Client: The target is a CoA-binding protein from Eubacteriales.

Target sequence: MLEEMMLKEKVWAVVGANQNQEKYGNMIYHKLKRKGYDTYAVNARYDTVDGDPCYPDLSSVPAKIRVVNLVVNPRIGKGFIEEAARLGIPYVWFQPGTYSDELGELAEQLGLQVVQACVLVATR

Starting binder: MTEKEREEKRKKAFKRMIRMLKEEFGIELSKKQKKKLYKEFLKEAEKIDADEAVEITLAEYLERN

Here is the predicted structure of the unmutated complex.
Amino acid sequence: MLEEMMLKEKVWAVVGANQNQEKYGNMIYHKLKRKGYDTYAVNARYDTVDGDPCYPDLSSVPAKIRVVNLVVNPRIGKGFIEEAARLGIPYVWFQPGTYSDELGELAEQLGLQVVQACVLVATR
Amino acid sequence: MTEKEREEKRKKAFKRMIRMLKEEFGIELSKKQKKKLYKEFLKEAEKIDADEAVEITLAEYLERN
Repeated sequence: MLEEMMLKEKVWAVVGANQNQEKYGNMIYHKLKRKGYDTYAVNARYDTVDGDPCYPDLSSVPAKIRVVNLVVNPRIGKGFIEEAARLGIPYVWFQPGTYSDELGELAEQLGLQVVQACVLVATR
Repeated sequence: MTEKEREEKRKKAFKRMIRMLKEEFGIELSKKQKKKLYKEFLKEAEKIDADEAVEITLAEYLERN
């Protein structure tokens, strides 16, 4: 199952990771780290998230990303889907509120494999 | 941790969830809806840490709504 395949990948980028511990993006970032994933925060607004480096884009992450976890609205997510494809990243994971039919079609056209799910449930 | 500390942590965690639903998802719950969601949250929070209970309760709410 594609979701299960993505969960076996080690290197994740959380697009929309947030400094504010009250935000969904902070919760997602820390959940993945707690579960042992090699997790990178991506958000152009910040230099750090809770003392960890935060990167402005996927290309600046100093690791070979396998899964892009989108925690941003679809308007912002579009550019990251395009960047993921340019970098040869195979997987995109849409958190709740981040998917649109347009983005799903775009990801498919670019050869990306996608799921719509929540890592909070999937990694229970 | 004392029962009083556990209850206080649960209340704080639930308030955070309500704020997150409103601010990040545009979902503003009525008093009745909050009470119903709090009962669901408490079922998880009896078994696990309150912050983890928020994660599960929030995720399940978003999946069905």

Consultant: All structures and effects on binding here are computed predictions, which only experiments could confirm.

Client: The first round is E44→R/E55→L/E63→R. Binder E55 lies against target M27 and L120 and forms salt bridges with K31 and R34; E44 and E63 only graze target R124 and V121. Is complex formation predicted to be favoured or disfavoured?

Consultant: Disfavoured, with no reliable placement of the binder. Leucine cannot form those salt bridges, and losing three acids probably suits this basic surface poorly.

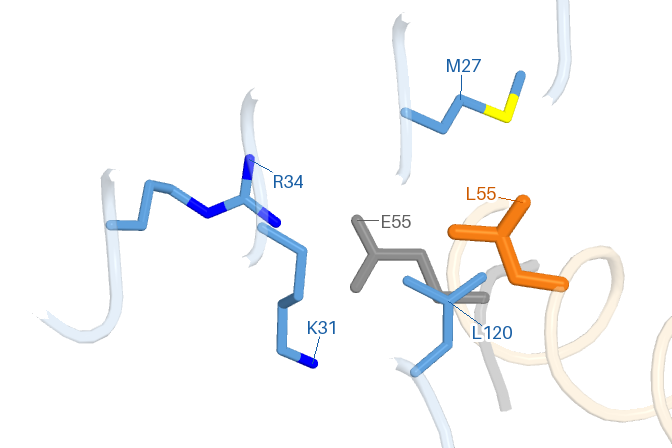
E55→L near target M27, K31, R34 and L120, with the old side chain gray, the new one orange and target residues blue. Each close-up shows one of several predicted models, with close polar atoms joined by dashes; a bond that most other predictions lack is treated as absent in the text.

Client: Take R16→Y/E24→K/I56→A. R16 touches target E22, and I56 target R124. Binder E24 rests on target K23 and Y24, hydrogen-bonding to the Y24 backbone. Does this make a better predicted binder?

Consultant: No, a much worse one, without a dependable pose. Lysine cannot accept that hydrogen bond and may repel target K23.

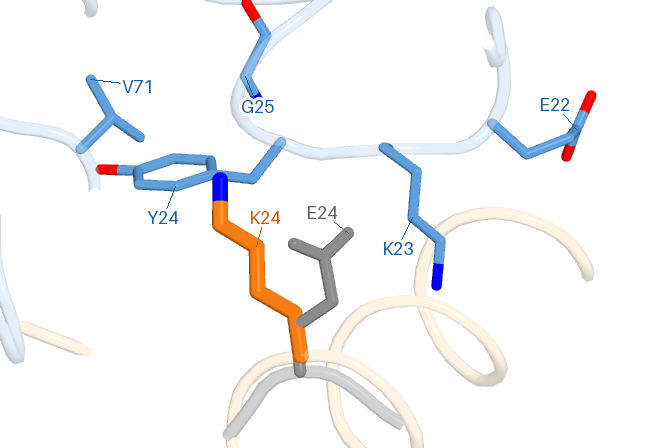
E24→K, overlaid on the earlier pose, near target K23 and Y24.

Client: In helix 3, I56 meets target R124, and L58 target Y24 and M27. Does I56→S/L58→Y leave predicted binding intact?

Consultant: No, it impairs it severely, and the docking is uncertain. Serine gives up nonpolar surface, while tyrosine may be too large for the leucine's space.

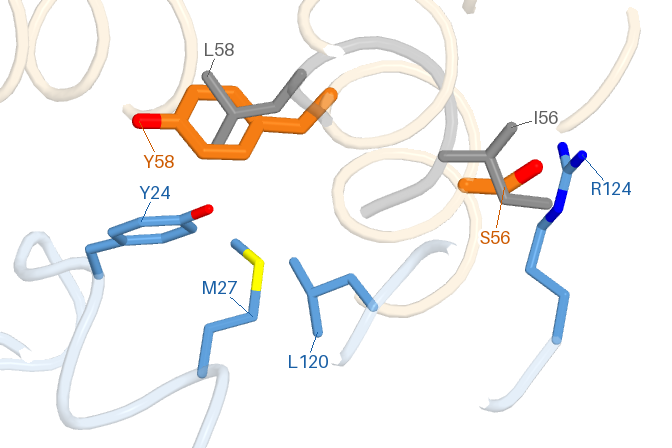
I56→S/L58→Y near target Y24, M27, L120 and R124.

Client: E24→Q/E60→W/E63→M changes the acid beside target K23 and Y24, E60's salt bridge to target R124, and the light touch on target V121. Does the prediction favour the complex?

Consultant: It disfavours it, and settles on no arrangement. Glutamine can still hydrogen-bond, so the lost negative charge across these sites may be the trouble.

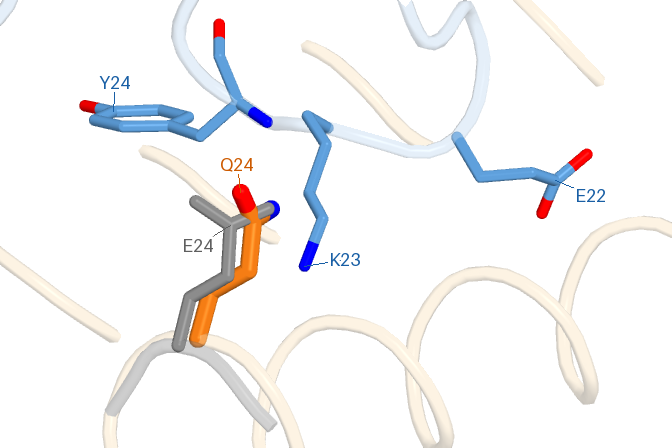
E24→Q near target E22, K23 and Y24.

Client: Y61 has no lasting target contact, and E63 brushes target V121. Is Y61→W/E63→L expected to give a better binder?

Consultant: No, a worse one, with no trustworthy pose. Such sparse contacts don't explain the loss.

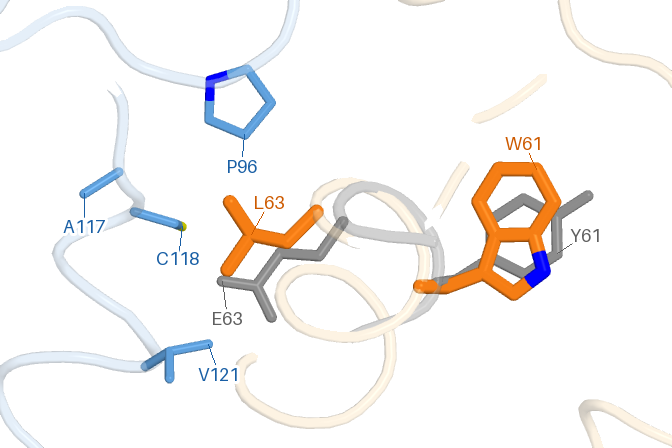
Y61→W/E63→L near target P96, A117, C118 and V121.

Client: M20 lies across target K23, Y24 and M27, L58 shares Y24 and M27, and E44 skims target R124. Does modelled binding survive M20→Y/E44→L/L58→N?

Consultant: No, it suffers badly, and the binder's position is unresolved. A rigid ring and a polar amide probably fit poorly where methionine and leucine cover a nonpolar patch.

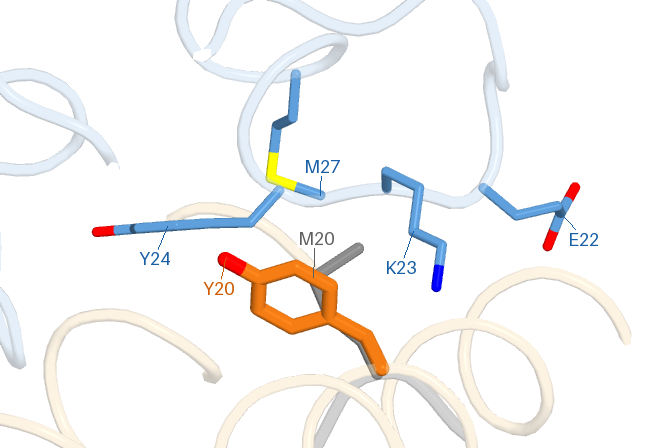
M20→Y, overlaid on the earlier pose, near target K23, Y24 and M27.

Client: Consider E55→R/I56→V/E63→L. E55 pairs with target K31 and R34, I56 leans on target R124, and E63 grazes target V121. Is association favoured in the prediction?

Consultant: Strongly disfavoured, with no credible complex. Arginine would face two positive residues, so repulsion is a likely contributor.

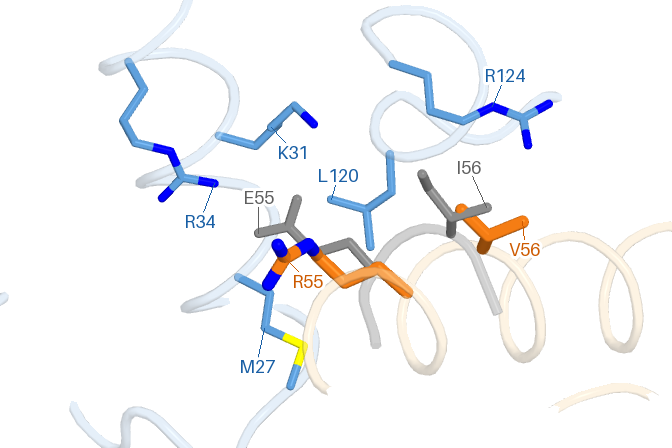
E55→R/I56→V near target K31, R34, L120 and R124.

Client: F25 sits against target Y24, and I56 against target R124. Does F25→Y/I56→A improve the predicted binder?

Consultant: No, it is far worse, and cannot be placed reliably. The added hydroxyl may be awkward to bury, or alanine too short to reach R124.

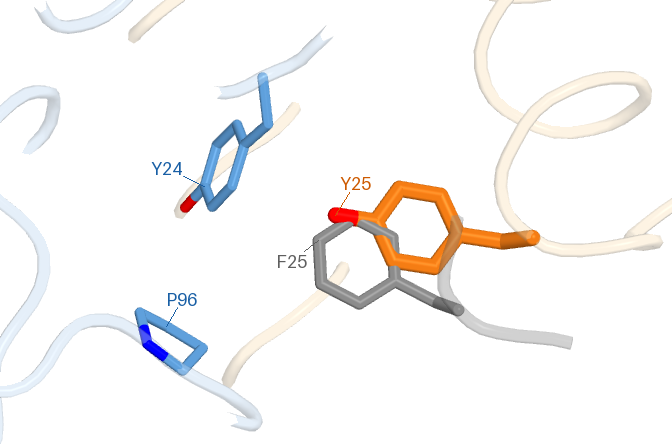
F25→Y near target Y24 and P96.

Client: R16→H/F25→Y alters the helix 1 contacts with target E22 and Y24. Is binding expected to stay intact?

Consultant: No, it drops sharply, again with an uncertain pose. Both rounds containing F25→Y lose heavily, which casts suspicion on the hydroxyl without isolating it.

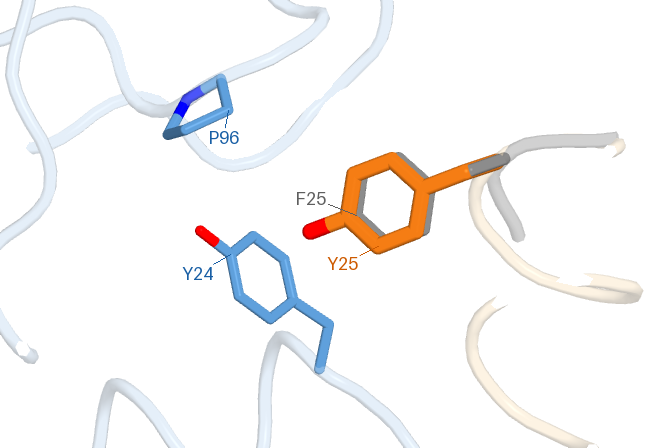
F25→Y, overlaid on the earlier pose, near target Y24 and P96.

Client: In R16→I/D51→K, the arginine rests on target E22, while D51 has no regular partner. Is the modelled complex favoured or disfavoured?

Consultant: Favoured, so this replaces the starting design as the incumbent. I16 keeps the contact with target E22, and K51 just reaches target Q21. Position 16 apparently needs no positive charge, but these small contact changes don't explain the gain or show which mutation supplies it.

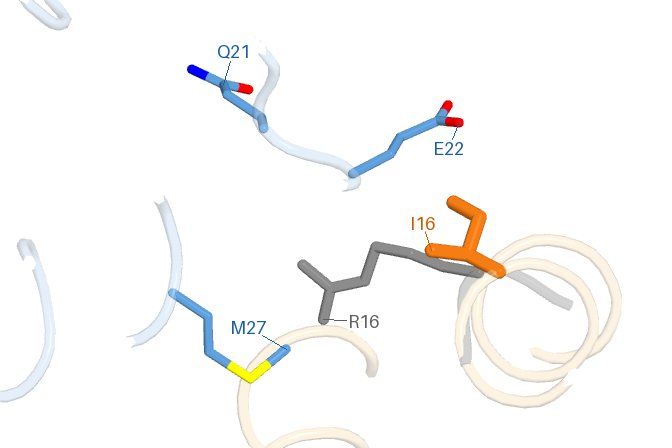
R16→I near target Q21, E22 and M27.

Client: Now I16 touches target E22, and E55 meets target M27 and pairs with R34. Does I16→L/E55→Q make a better binder in the prediction?

Consultant: No, a far worse one, lacking a convincing pose. Glutamine keeps glutamate's shape without its charge, which points to the salt bridge, though leucine could also contribute.

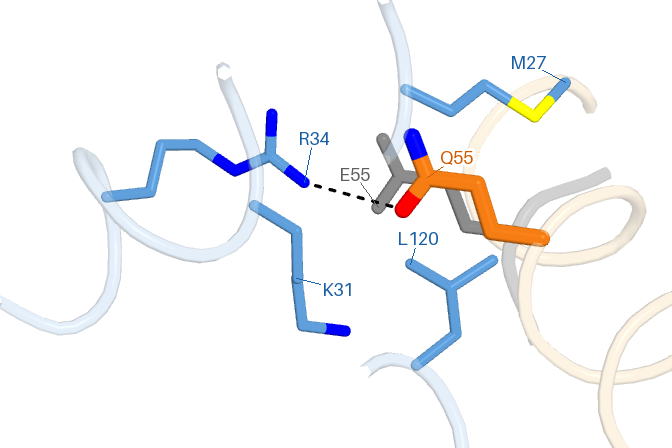
E55→Q near target M27, K31, R34 and L120.

Client: R19 forms a salt bridge with target E22, and F25 contacts target Y24 and P96. Does R19→Y/F25→V preserve predicted binding?

Consultant: No, it weakens it greatly, leaving the docking unclear. Tyrosine gives up the charge pair, and valine probably cannot fill the ring's space.

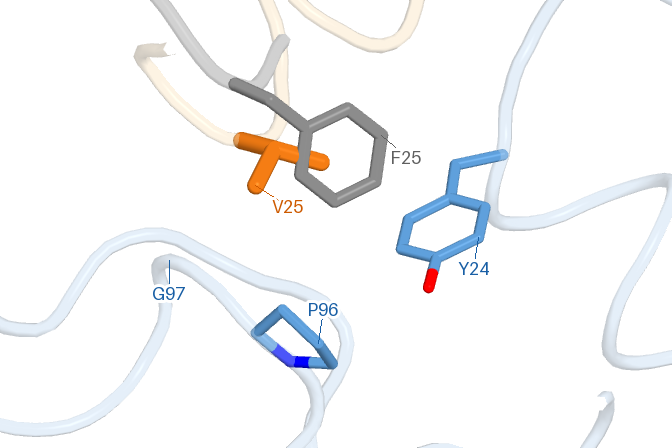
F25→V near target Y24, P96 and G97.

Client: F41, in helix 2, makes no sustained target contact, and L62 lightly touches target Y24, P96 and C118. Is F41→Y/L62→F predicted to favour the complex?

Consultant: It is, and both mutations enter the incumbent. F62 sits more firmly on target Y24 and P96, plausibly because an aromatic face suits those rings. Y41 stays off the interface, though an indirect effect is possible.

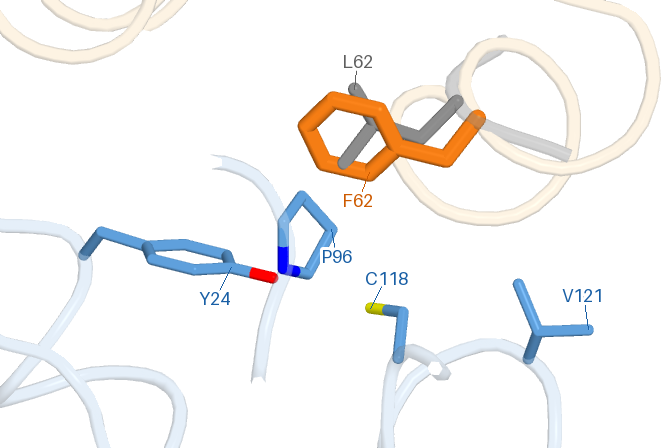
L62→F near target Y24, P96, C118 and V121.

Client: Next is E24→Y/F25→M/A59→Y. Binder E24 hydrogen-bonds to target Y24's backbone, F25 meets target Y24 and P96, and A59 nestles against target L120, V121 and R124. Is the expected binder better?

Consultant: No, much worse, with no dependable placement. Tyrosine probably crowds the alanine's tight site, and helix 1 also loses an acid and its phenylalanine.

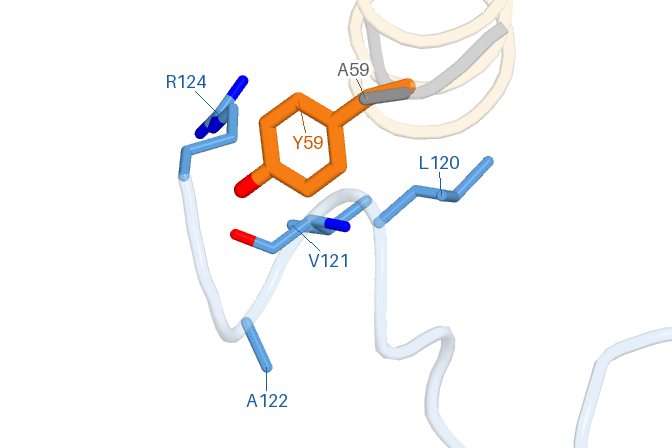
A59→Y, overlaid on the earlier pose, near target L120, V121 and R124.

Client: E24→L/E55→N/F62→I changes the acid by target K23 and Y24, the acid by target K31 and R34, and the ring on target Y24 and P96. Does computed binding hold up?

Consultant: No, it falls steeply, and no pose is reliable. Losing the backbone hydrogen bond and salt bridges together could account for that, so little can be said about isoleucine.

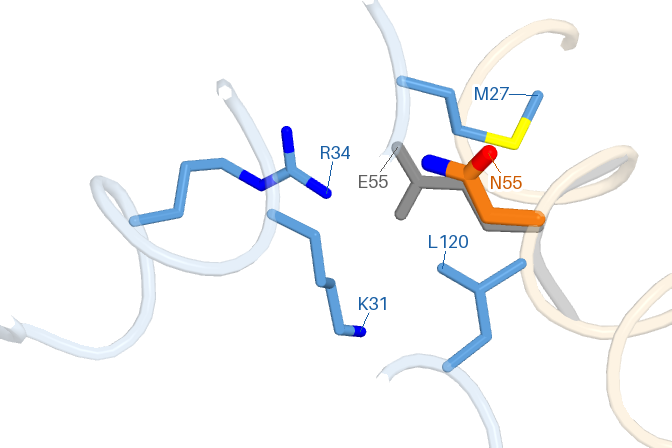
E55→N, overlaid on the earlier pose, near target M27, K31, R34 and L120.

Client: I16 lies on target E22, and F62 on target Y24 and P96. Does I16→E/F62→K favour or disfavour the predicted complex?

Consultant: It heavily disfavours it, leaving the arrangement in doubt. Glutamate may repel target E22, and lysine brings charge to a nonpolar contact.

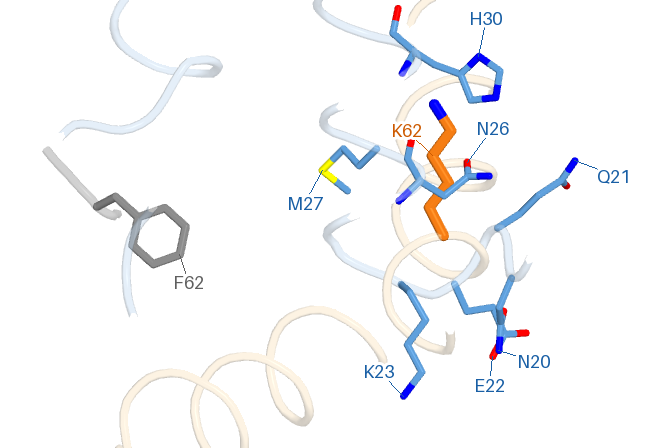
F62→K, overlaid on the earlier pose, with target E22, K23, N26 and M27 drawn.

Client: M20 spans target K23, Y24 and M27, while E60 currently only skims target R124. Does M20→I/E60→L yield a better modelled binder?

Consultant: No, a worse one. I20 keeps only target Y24, and L60 still grazes R124. The shorter, branched isoleucine seems to lack methionine's reach, though the lost acid may matter too.

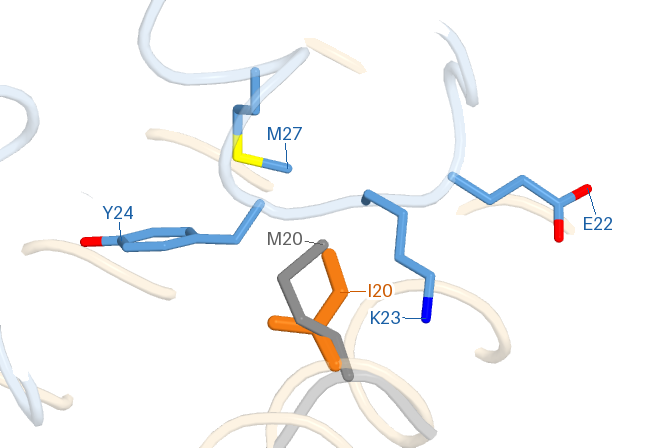
M20→I near target K23, Y24 and M27.

Client: In K43→E/A59→G/F62→L, K43 has no consistent target contact, A59 presses on target L120, V121 and R124, and F62 on target Y24 and P96. Is predicted binding left intact?

Consultant: Yes, and it improves, making this the incumbent. E43 stays clear, G59 only brushes target C118, L120 and V121, and the restored L62 holds target Y24 and P96. Elsewhere, I56 gains contact with target R124, and E63 lies against target C118 and hydrogen-bonds to its backbone. Smaller side chains may let helix 3 settle closer, but no single mutation can be credited.

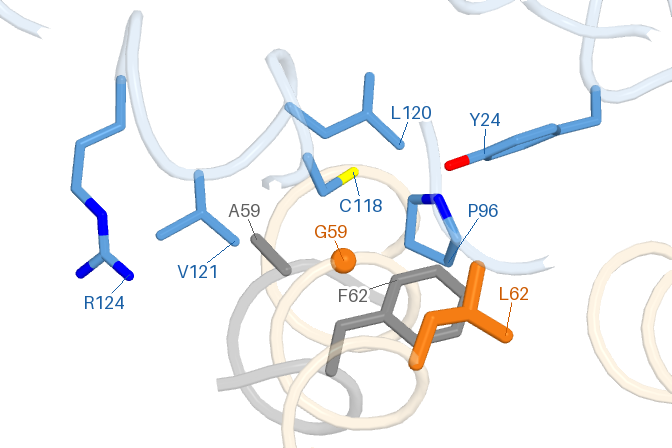
A59→G/F62→L near target Y24, P96, C118, L120 and V121.

Client: M20 covers target K23, Y24 and M27, I56 meets target R124, and E60 touches target V121 and pairs with R124. Is the complex predicted to be favoured by M20→R/I56→L/E60→D?

Consultant: It is strongly disfavoured, with no secure pose. Arginine puts positive charge beside target K23, and aspartate may be too short to pair with R124.

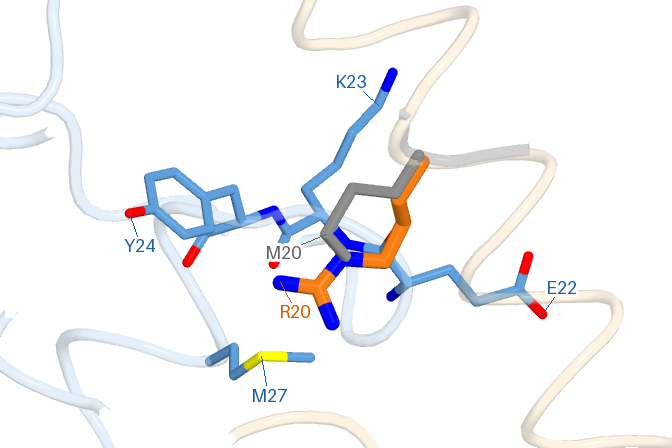
M20→R, overlaid on the earlier pose, near target K23, Y24 and M27.

Client: Which design comes out best overall?

Consultant: The incumbent carrying R16→I/F41→Y/K43→E/D51→K/A59→G. It is predicted to bind far better than the start, with a confidently modelled interface.

Final binder: MTEKEREEKRKKAFKIMIRMLKEEFGIELSKKQKKKLYKEYLEEAEKIDAKEAVEITLGEYLERN

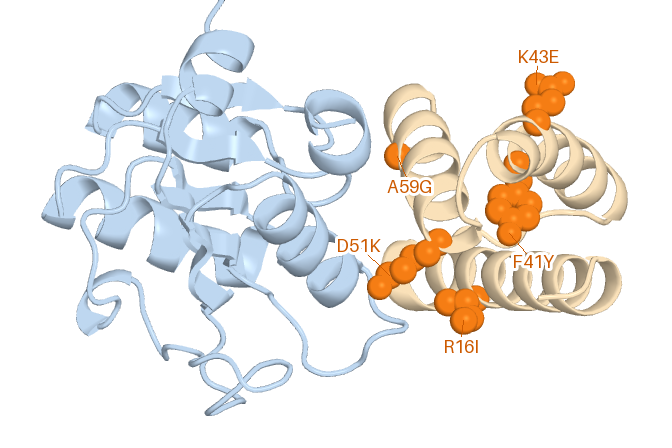
The final complex, with the target pale blue, the binder pale orange and side chains that differ from the start as orange spheres.

Client: What does this target want from a binder?

Consultant: The predictions favour nonpolar packing around target Y24, M27 and P96, supplied by helices 1 and 3: flexible methionine at binder position 20, phenylalanine at 25, leucine at 58, and leucine or phenylalanine at 62. Isoleucines at 16 and 56 rest on target E22 and R124, and position 59 suits something tiny.

Around that patch, they favour complementary charges. Binder R19 pairs with target E22, binder E23 with target K23, E55 with target K31 and R34, and E60 with target R124. Binder E24 and E63 hydrogen-bond to the backbone of target Y24 and C118.

They argue against neutralising or reversing the interface acids, especially E24 and E55, and against charge at 20 or 62, a hydroxyl at 25, or bulk at 58 or 59. Every round changes several residues, so these preferences remain inferences from combinations.